Reading a nanobody interface on ribonuclease VapC

How can a binder grip a surface where opposite charges sit among aromatic rings and exposed backbone? That is the problem at this site on ribonuclease VapC from the TACK group of archaea, where a side chain that suits one neighbor may repel the next. All the structures and binding effects described here come from computation, with no measurement behind them.

Target sequence: MPVRRESTIFVDTSAFYALEVESDVNHEAAREFLKELREGRYGTLLTTDYVLDETLTPLRLRYGVRAALEFLEKLRESASIRVVWVDEVVFEKALEYFERDEGRRWSFTDCTSFAVMELLGVEHAFAFDEDFERAGFARHP

Starting nanobody: QVQLVESGGGLVQAEGSLRLSCLVSGDAISSYAMGWYRQAPGKQREFVARIAPFGRTFYADSVRGRFTISKDNSKKTLYLQMGSLQPEDTAVYYCRLLSSEDYWGQGTQVTVSS

Here is the predicted structure of the unmutated complex.
Amino acid sequence: MPVRRESTIFVDTSAFYALEVESDVNHEAAREFLKELREGRYGTLLTTDYVLDETLTPLRLRYGVRAALEFLEKLRESASIRVVWVDEVVFEKALEYFERDEGRRWSFTDCTSFAVMELLGVEHAFAFDEDFERAGFARHP
Amino acid sequence: QVQLVESGGGLVQAEGSLRLSCLVSGDAISSYAMGWYRQAPGKQREFVARIAPFGRTFYADSVRGRFTISKDNSKKTLYLQMGSLQPEDTAVYYCRLLSSEDYWGQGTQVTVSS
Repeated sequence: MPVRRESTIFVDTSAFYALEVESDVNHEAAREFLKELREGRYGTLLTTDYVLDETLTPLRLRYGVRAALEFLEKLRESASIRVVWVDEVVFEKALEYFERDEGRRWSFTDCTSFAVMELLGVEHAFAFDEDFERAGFARHP
Repeated sequence: QVQLVESGGGLVQAEGSLRLSCLVSGDAISSYAMGWYRQAPGKQREFVARIAPFGRTFYADSVRGRFTISKDNSKKTLYLQMGSLQPEDTAVYYCRLLSSEDYWGQGTQVTVSS
């Protein structure tokens, strides 16, 4: 039996969007999993500026700038979320993912997420996008 | 629901080789990443290698170049080819299926003597 483990979980655009948008088909599943995250099951949360970019744009376009800024405010007030800024090292690793023809078209944002996860040894993702499984990570819920 | 059965562990001399196998129930090996982890006495379980459904491989720095992860979907078997073994590789090796639930094998002992 493990006594205690430190872990980190990557949060994808699909998870942020599902939490923010009540009409999203994944809203209830996202809320339930957030309870597990708040209980510390996976330790700290990790995301990137590219994910924030991908989240903010549809929030603004569909629900206005105030909705997008409220999302940012909630994220900034969270003590357990770390945002990694995509730098040249991450970008080049993401290109390795982007070049692959795995039978699906991965967005470049997904590739930066996979790159960050690989570089930091993060195995878990909070996402509703099956591409995380295809890229070799454990997708939750 | 998913069952994982490891085999191939044993005693081997330093610089030797072993091949571990993990038989996977159903079609899970085609849909999810699978990996090998190990736990030495008194240490925490650590990552060794992982293979994605479409074949991308990931290795811990300590084994890169010496170990090769592979799989055969038709035989429903995950492999770890271990070469240039050292006493520090002594551990129980576990097969894992990476999904939202924890699926682990029971482990197989690898002991490397000097």

Residues are numbered sequentially along each chain, without an antibody numbering scheme. Every substitution is in the binder, and each step is compared with the current lead, the best design so far, which at first is the starting nanobody.

What happens with A33→L/F58→L, given that A33 in CDR1 rests on target G136 and F58 in CDR2 lies against target E118 and F137? The result is a large predicted loss, and the variant has no reliable bound position. Leucine may crowd the backbone at G136 or poorly replace the ring beside F137, but the pair cannot separate these explanations.

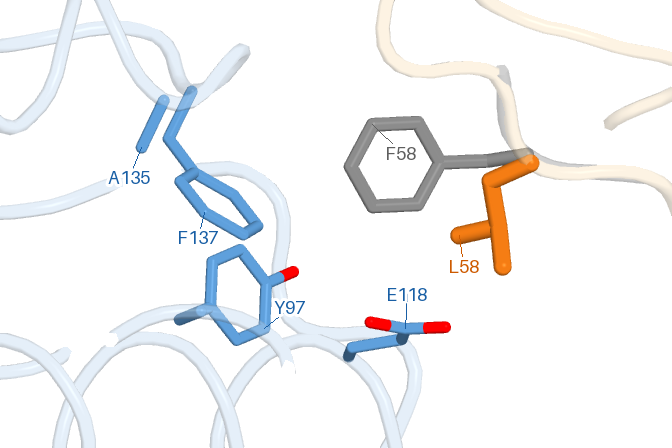
F58→L near target E118 and F137, with the old side chain in gray, the new one in orange and target residues in blue. Only one of the repeated predictions is pictured each time, with dashes for its possible hydrogen bonds; some don't hold up in repeat predictions, and the text doesn't count them.

In CDR3, L98 only grazes target G136, F137 and A138, so what does L98→T do? It is expected to hurt badly, leaving the binding geometry uncertain. Such light contacts hardly explain the effect, though a shorter, polar side chain that branches next to the backbone may disturb local packing.

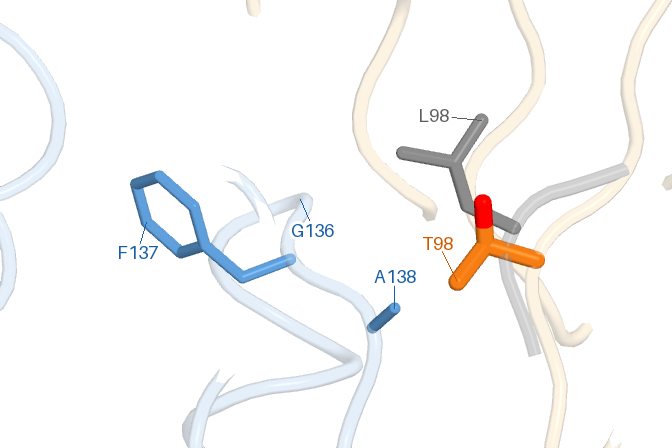
L98→T beside target G136, F137 and A138.

How does R50→Y/S100→I fare, when R50 in CDR2 forms a salt bridge with target E123 and a hydrogen bond to the G136 backbone, and S100 in CDR3 brushes target R139, H140 and P141? A large loss is predicted, with no dependable model of the complex. Tyrosine cannot supply the salt bridge, a plausible cause, though the isoleucine may contribute.

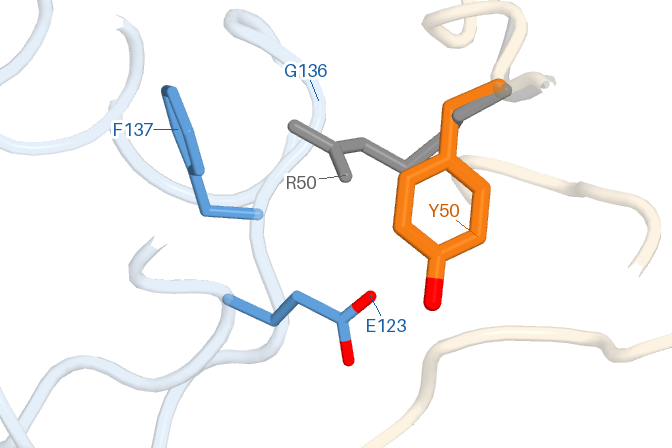
R50→Y beside target E123, G136 and F137.

What follows from P53→D/R96→N, where P53 in CDR2 nestles against target E133 and R134, and R96 in CDR3 makes another salt bridge to E123? The pair is expected to hurt greatly, and its placement on the target is unresolved. Aspartate would bring negative charge near E133, while asparagine removes a positive partner for E123. Either could be responsible.

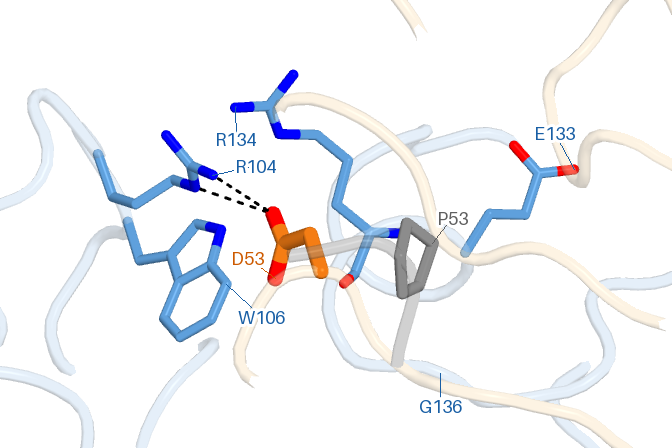
P53→D near target E133, R134 and G136.

What about R50→Y/A52→W, which changes the arginine bonded to target E123 and G136 along with a CDR2 alanine that skims target R134, A135 and G136? This is another large predicted loss without a trustworthy bound structure. Besides the missing salt bridge, there may be too little room for tryptophan so near the target backbone.

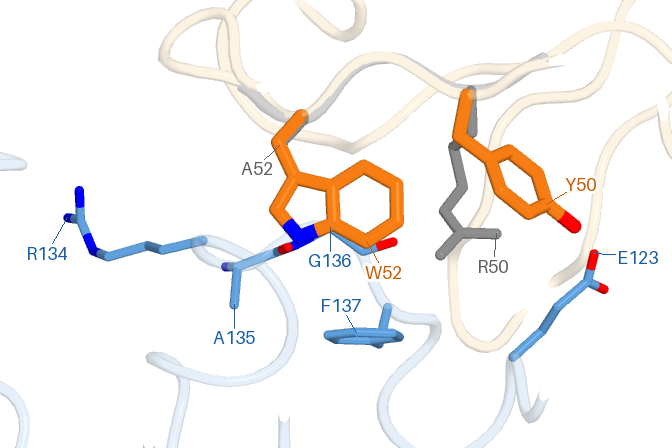
R50→Y/A52→W with target E123, R134, A135 and G136.

How does F58→Y/L98→I compare, altering the ring against target E118 and F137 and the leucine at the edge of target A138? The predicted loss is large, and no convincing binding arrangement emerges. Both substitutions look conservative, yet one adds a hydroxyl that needs space and a partner, and the other moves a branch toward the backbone. Their effects are not separated here.

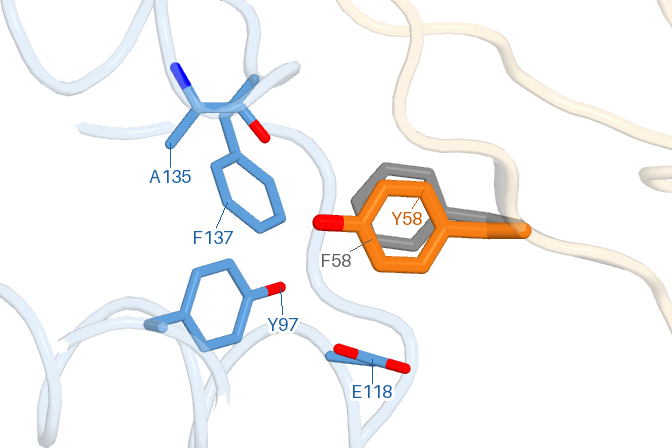
F58→Y near target Y97, E118 and F137.

In CDR2, F54 leans on target E102 and R134, while R56 forms salt bridges with target E96 and E118, packs and hydrogen-bonds with Y97, and sits near the like charges of K93 and R100. What does F54→L/R56→K do? It is expected to hurt severely, and the complex cannot be placed with confidence. Lysine keeps the possible repulsion while offering fewer hydrogen bonds than arginine, although the leucine's share is unknown.

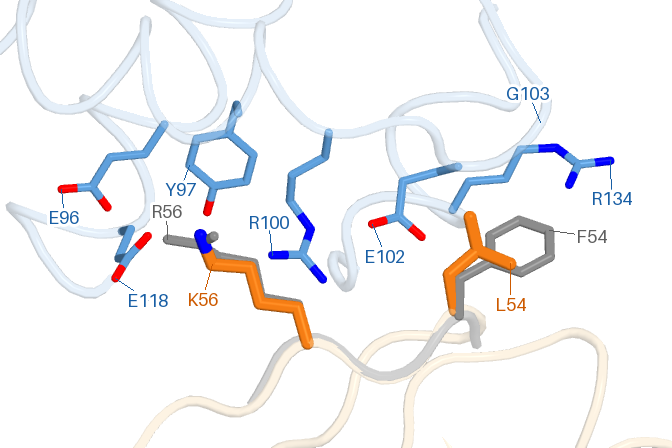
F54→L/R56→K among target E96, Y97, R100, E102, E118 and R134.

What does F58→V do alone, at the position that meets target E118 and F137? It brings a large predicted loss and no settled binding mode. Valine probably cannot reach across the surface that the phenyl ring covers.

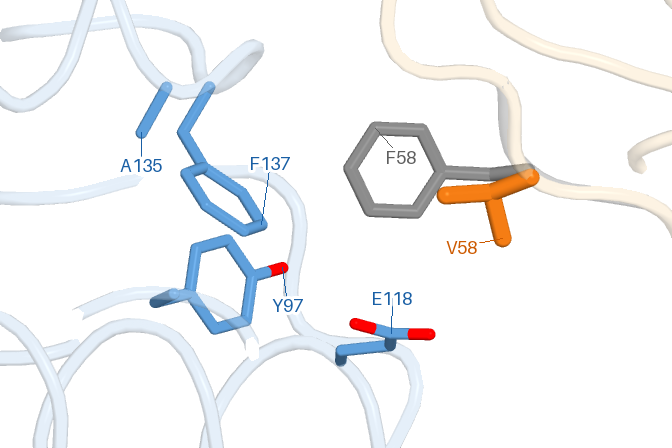
F58→V near target Y97, E118 and F137.

How does R50→Q affect a design in which that arginine holds target E123 and the G136 backbone? This single substitution is expected to hurt greatly, with the bound orientation left in doubt. Glutamine can donate hydrogen bonds but is shorter and neutral, which suggests that arginine's reach, charge or both matter.

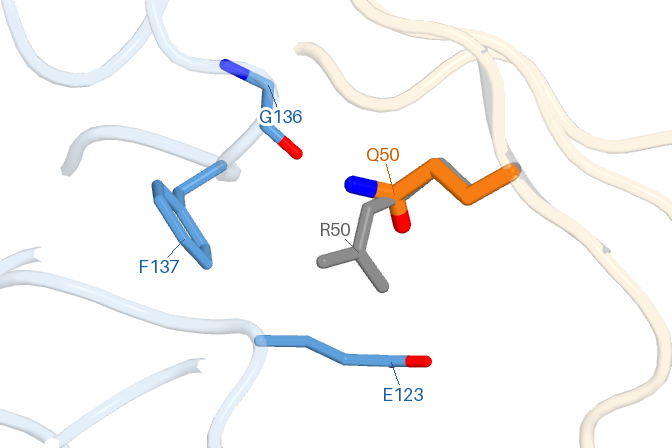
R50→Q beside target E123, G136 and F137.

What comes of R56→I/D102→Q, given that R56 bonds to target E96, Y97 and E118 while lying near K93 and R100, and D102 in CDR3 has no steady target contact? The pair gives a large predicted gain and becomes the current lead. I56 packs against target R100 and W106, and Q102 lightly touches target H124 and A138. Trading like-charge repulsion for nonpolar packing may outweigh the lost salt bridges, but removing the binder's negative charge at 102 may also help, so neither gets sole credit.

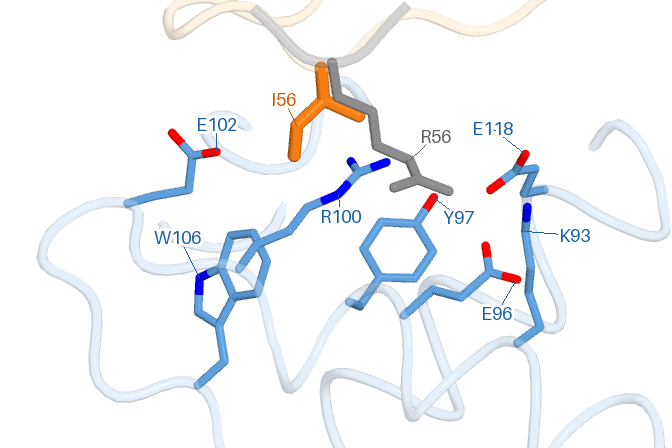
R56→I among target K93, E96, Y97, R100, W106 and E118.

In this lead, F54 rests on target R134, so what does F54→V do? It is expected to help, and it is carried forward into the current lead. V54 packs against target W106 as well as R134, and its backbone forms a hydrogen bond with that of R134. A compact nonpolar side chain probably lets the loop settle close enough for the backbones to pair.

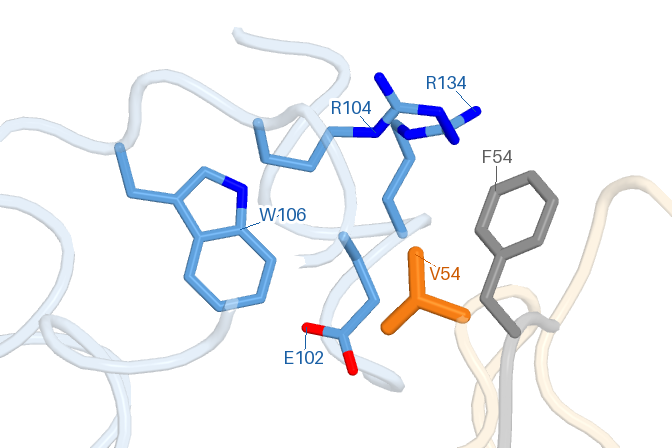
F54→V near target E102, W106 and R134.

What is the effect of F58→R, replacing the ring that lies on target E118 and F137? The outcome is a predicted loss. R58 keeps both contacts, adds a salt bridge to E118, packs and hydrogen-bonds with target Y97, and bonds to the A135 backbone. The contacts do not explain the loss, though stripping water from a charged group may cost more than the new bonds return.

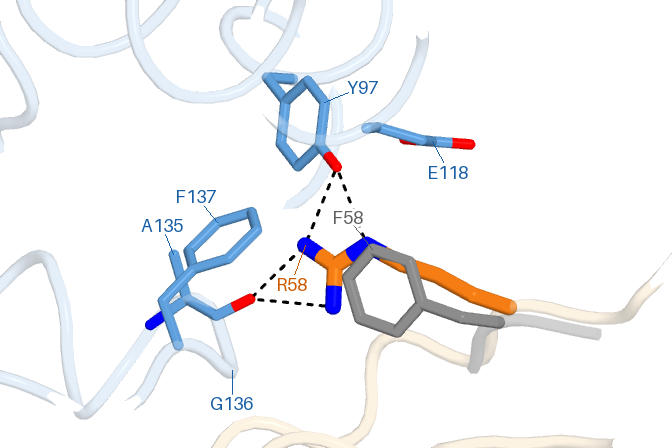
F58→R among target Y97, E118, A135 and F137.

How does V54→N fare, where valine touches target W106 and R134 and pairs with the R134 backbone? The predicted loss is large, and the model no longer finds a secure placement. Asparagine is fairly close to valine in size, so its polar amide is probably a poor match for the tryptophan ring and the hydrocarbon stem of arginine.

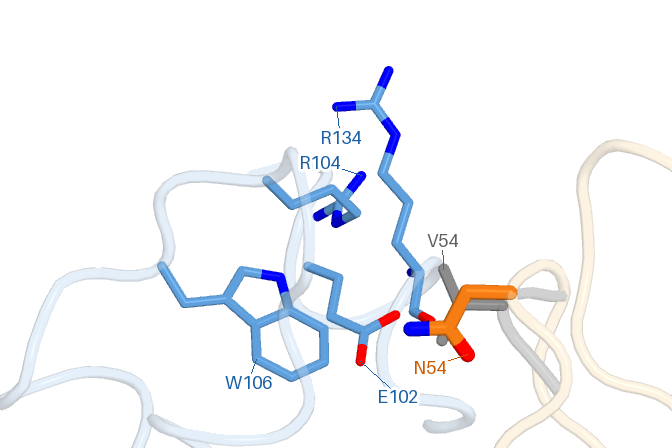
V54→N near target E102, W106 and R134.

With binder S100 now resting against target H140, what does S100→F do? It is expected to hurt considerably. F100 lies on target P141 instead, and binder L98 loses its packing against target A138. The bulky ring seems to displace CDR3 from the target's C-terminal strand.

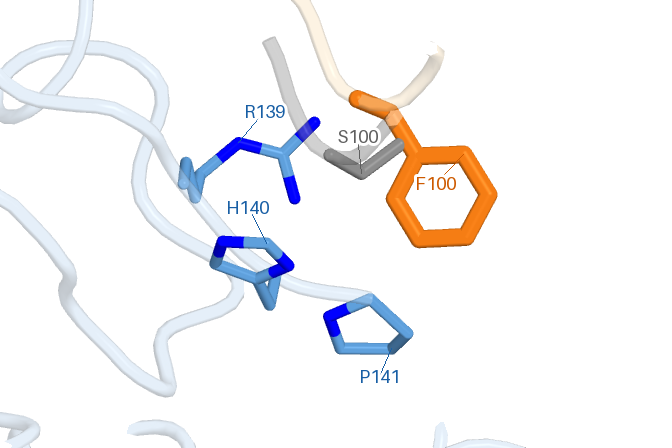
S100→F beside target R139, H140 and P141.

What happens with L98→I alone, now that the leucine sits against target A138? A large predicted loss follows. I98 touches both E123 and A138 on the target, but packing is lost between framework Y37 and target E123, and between binder I56 and target W106. Moving the branch may shift how the whole nanobody sits.

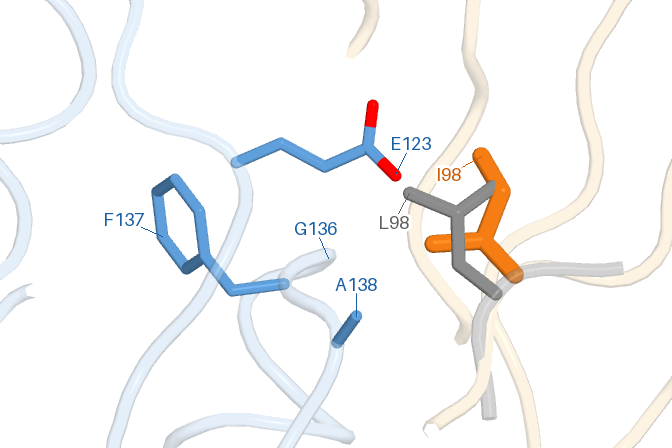
L98→I near target E123, F137 and A138.

How does G55→R/F58→V compare, when G55 in CDR2 just brushes target R100 and F58 covers target E118 and F137? The combination is expected to hurt. R55 finds no steady partner and V58 keeps only E118, although binder Q102 now packs against target H124. Losing F137 fits the earlier result for valine, but replacing a flexible glycine with a positive residue near R100 could also cost something.

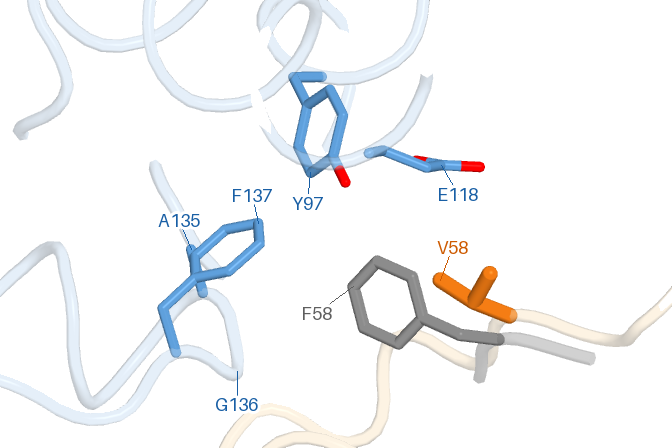
F58→V near target Y97, E118 and F137.

What does F58→H/L98→V do to positions that lie against target E118 and F137, and against A138, respectively? It produces a large predicted loss. H58 retains only E118, V98 touches E123 and A138, and binder Y32 and Y37 lose their packing on target E133 and E123. The valine echoes isoleucine at 98, suggesting that branching near the backbone is unwelcome, though the smaller, more polar ring at 58 may share the blame.

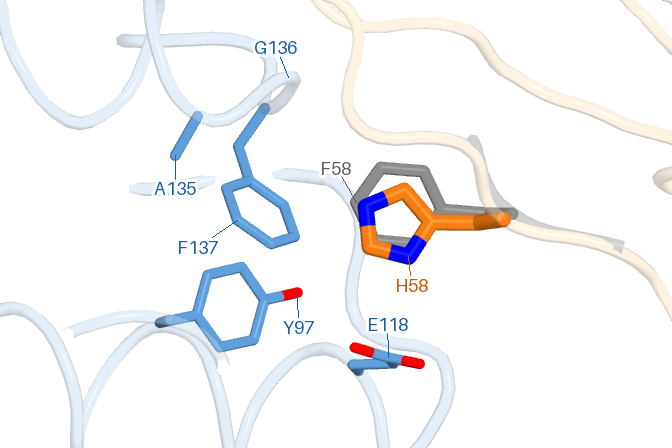
F58→H near target Y97, E118 and F137.

What results from Y32→F/R50→G, where Y32 in CDR1 leans on target E133 and R50 bonds to target E123 and G136? The pair is expected to hurt greatly, and no credible bound arrangement remains. Glycine removes the arginine side chain altogether, a likely cause given the glutamine result, while the effect of losing the tyrosine hydroxyl is not isolated.

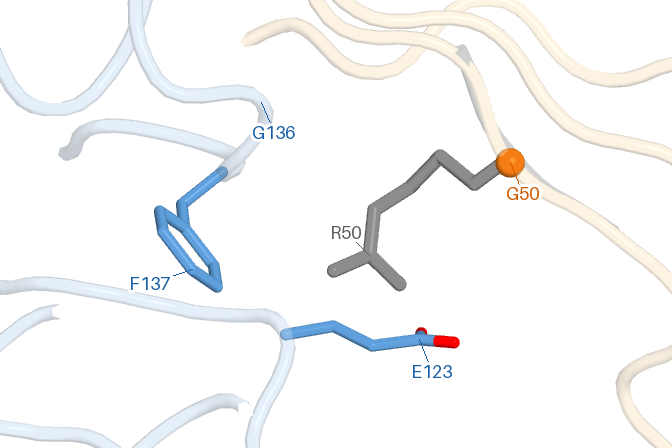
R50→G beside target E123, G136 and F137.

The best design overall carries F54→V/R56→I/D102→Q. It shows a large predicted gain over the starting nanobody, and its interface is modelled with confidence.

Final nanobody: QVQLVESGGGLVQAEGSLRLSCLVSGDAISSYAMGWYRQAPGKQREFVARIAPVGITFYADSVRGRFTISKDNSKKTLYLQMGSLQPEDTAVYYCRLLSSEQYWGQGTQVTVSS

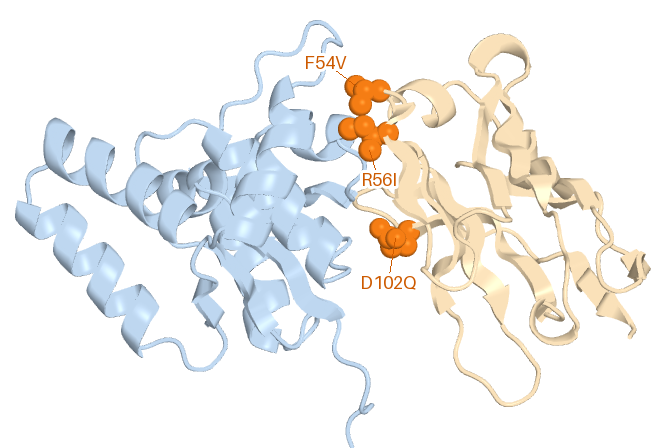
The whole final complex, with the target in pale blue, the binder in pale orange and the side chains that differ from the start as orange spheres.

The predictions favor a binder that meets target E123 with positive charge and hydrogen bonds, supplied here by R50, R96 and Y37. Arginine at 50, which also reaches the target's G136 backbone, has the most direct support. Along target E133 to G136, binder Y32, A33, A52 and P53 provide close packing, although they were only ever changed alongside other residues.

Near target W106, the predictions favor compact nonpolar side chains. Valine at binder position 54 allows backbone pairing with target R134, and isoleucine at 56, introduced together with Q102, lies against target Y97, R100 and W106. They also favor phenylalanine at 58 over target E118 and F137, leucine at 98 against target A138, and a small serine at 100 beside target H140.

They disfavor removing the arginine at 50, a polar amide at 54, smaller or charged replacements at 58, branching next to the backbone at 98, and bulk at 100. On this mixed surface, a well-fitted shape can be expected to count for more than an extra salt bridge.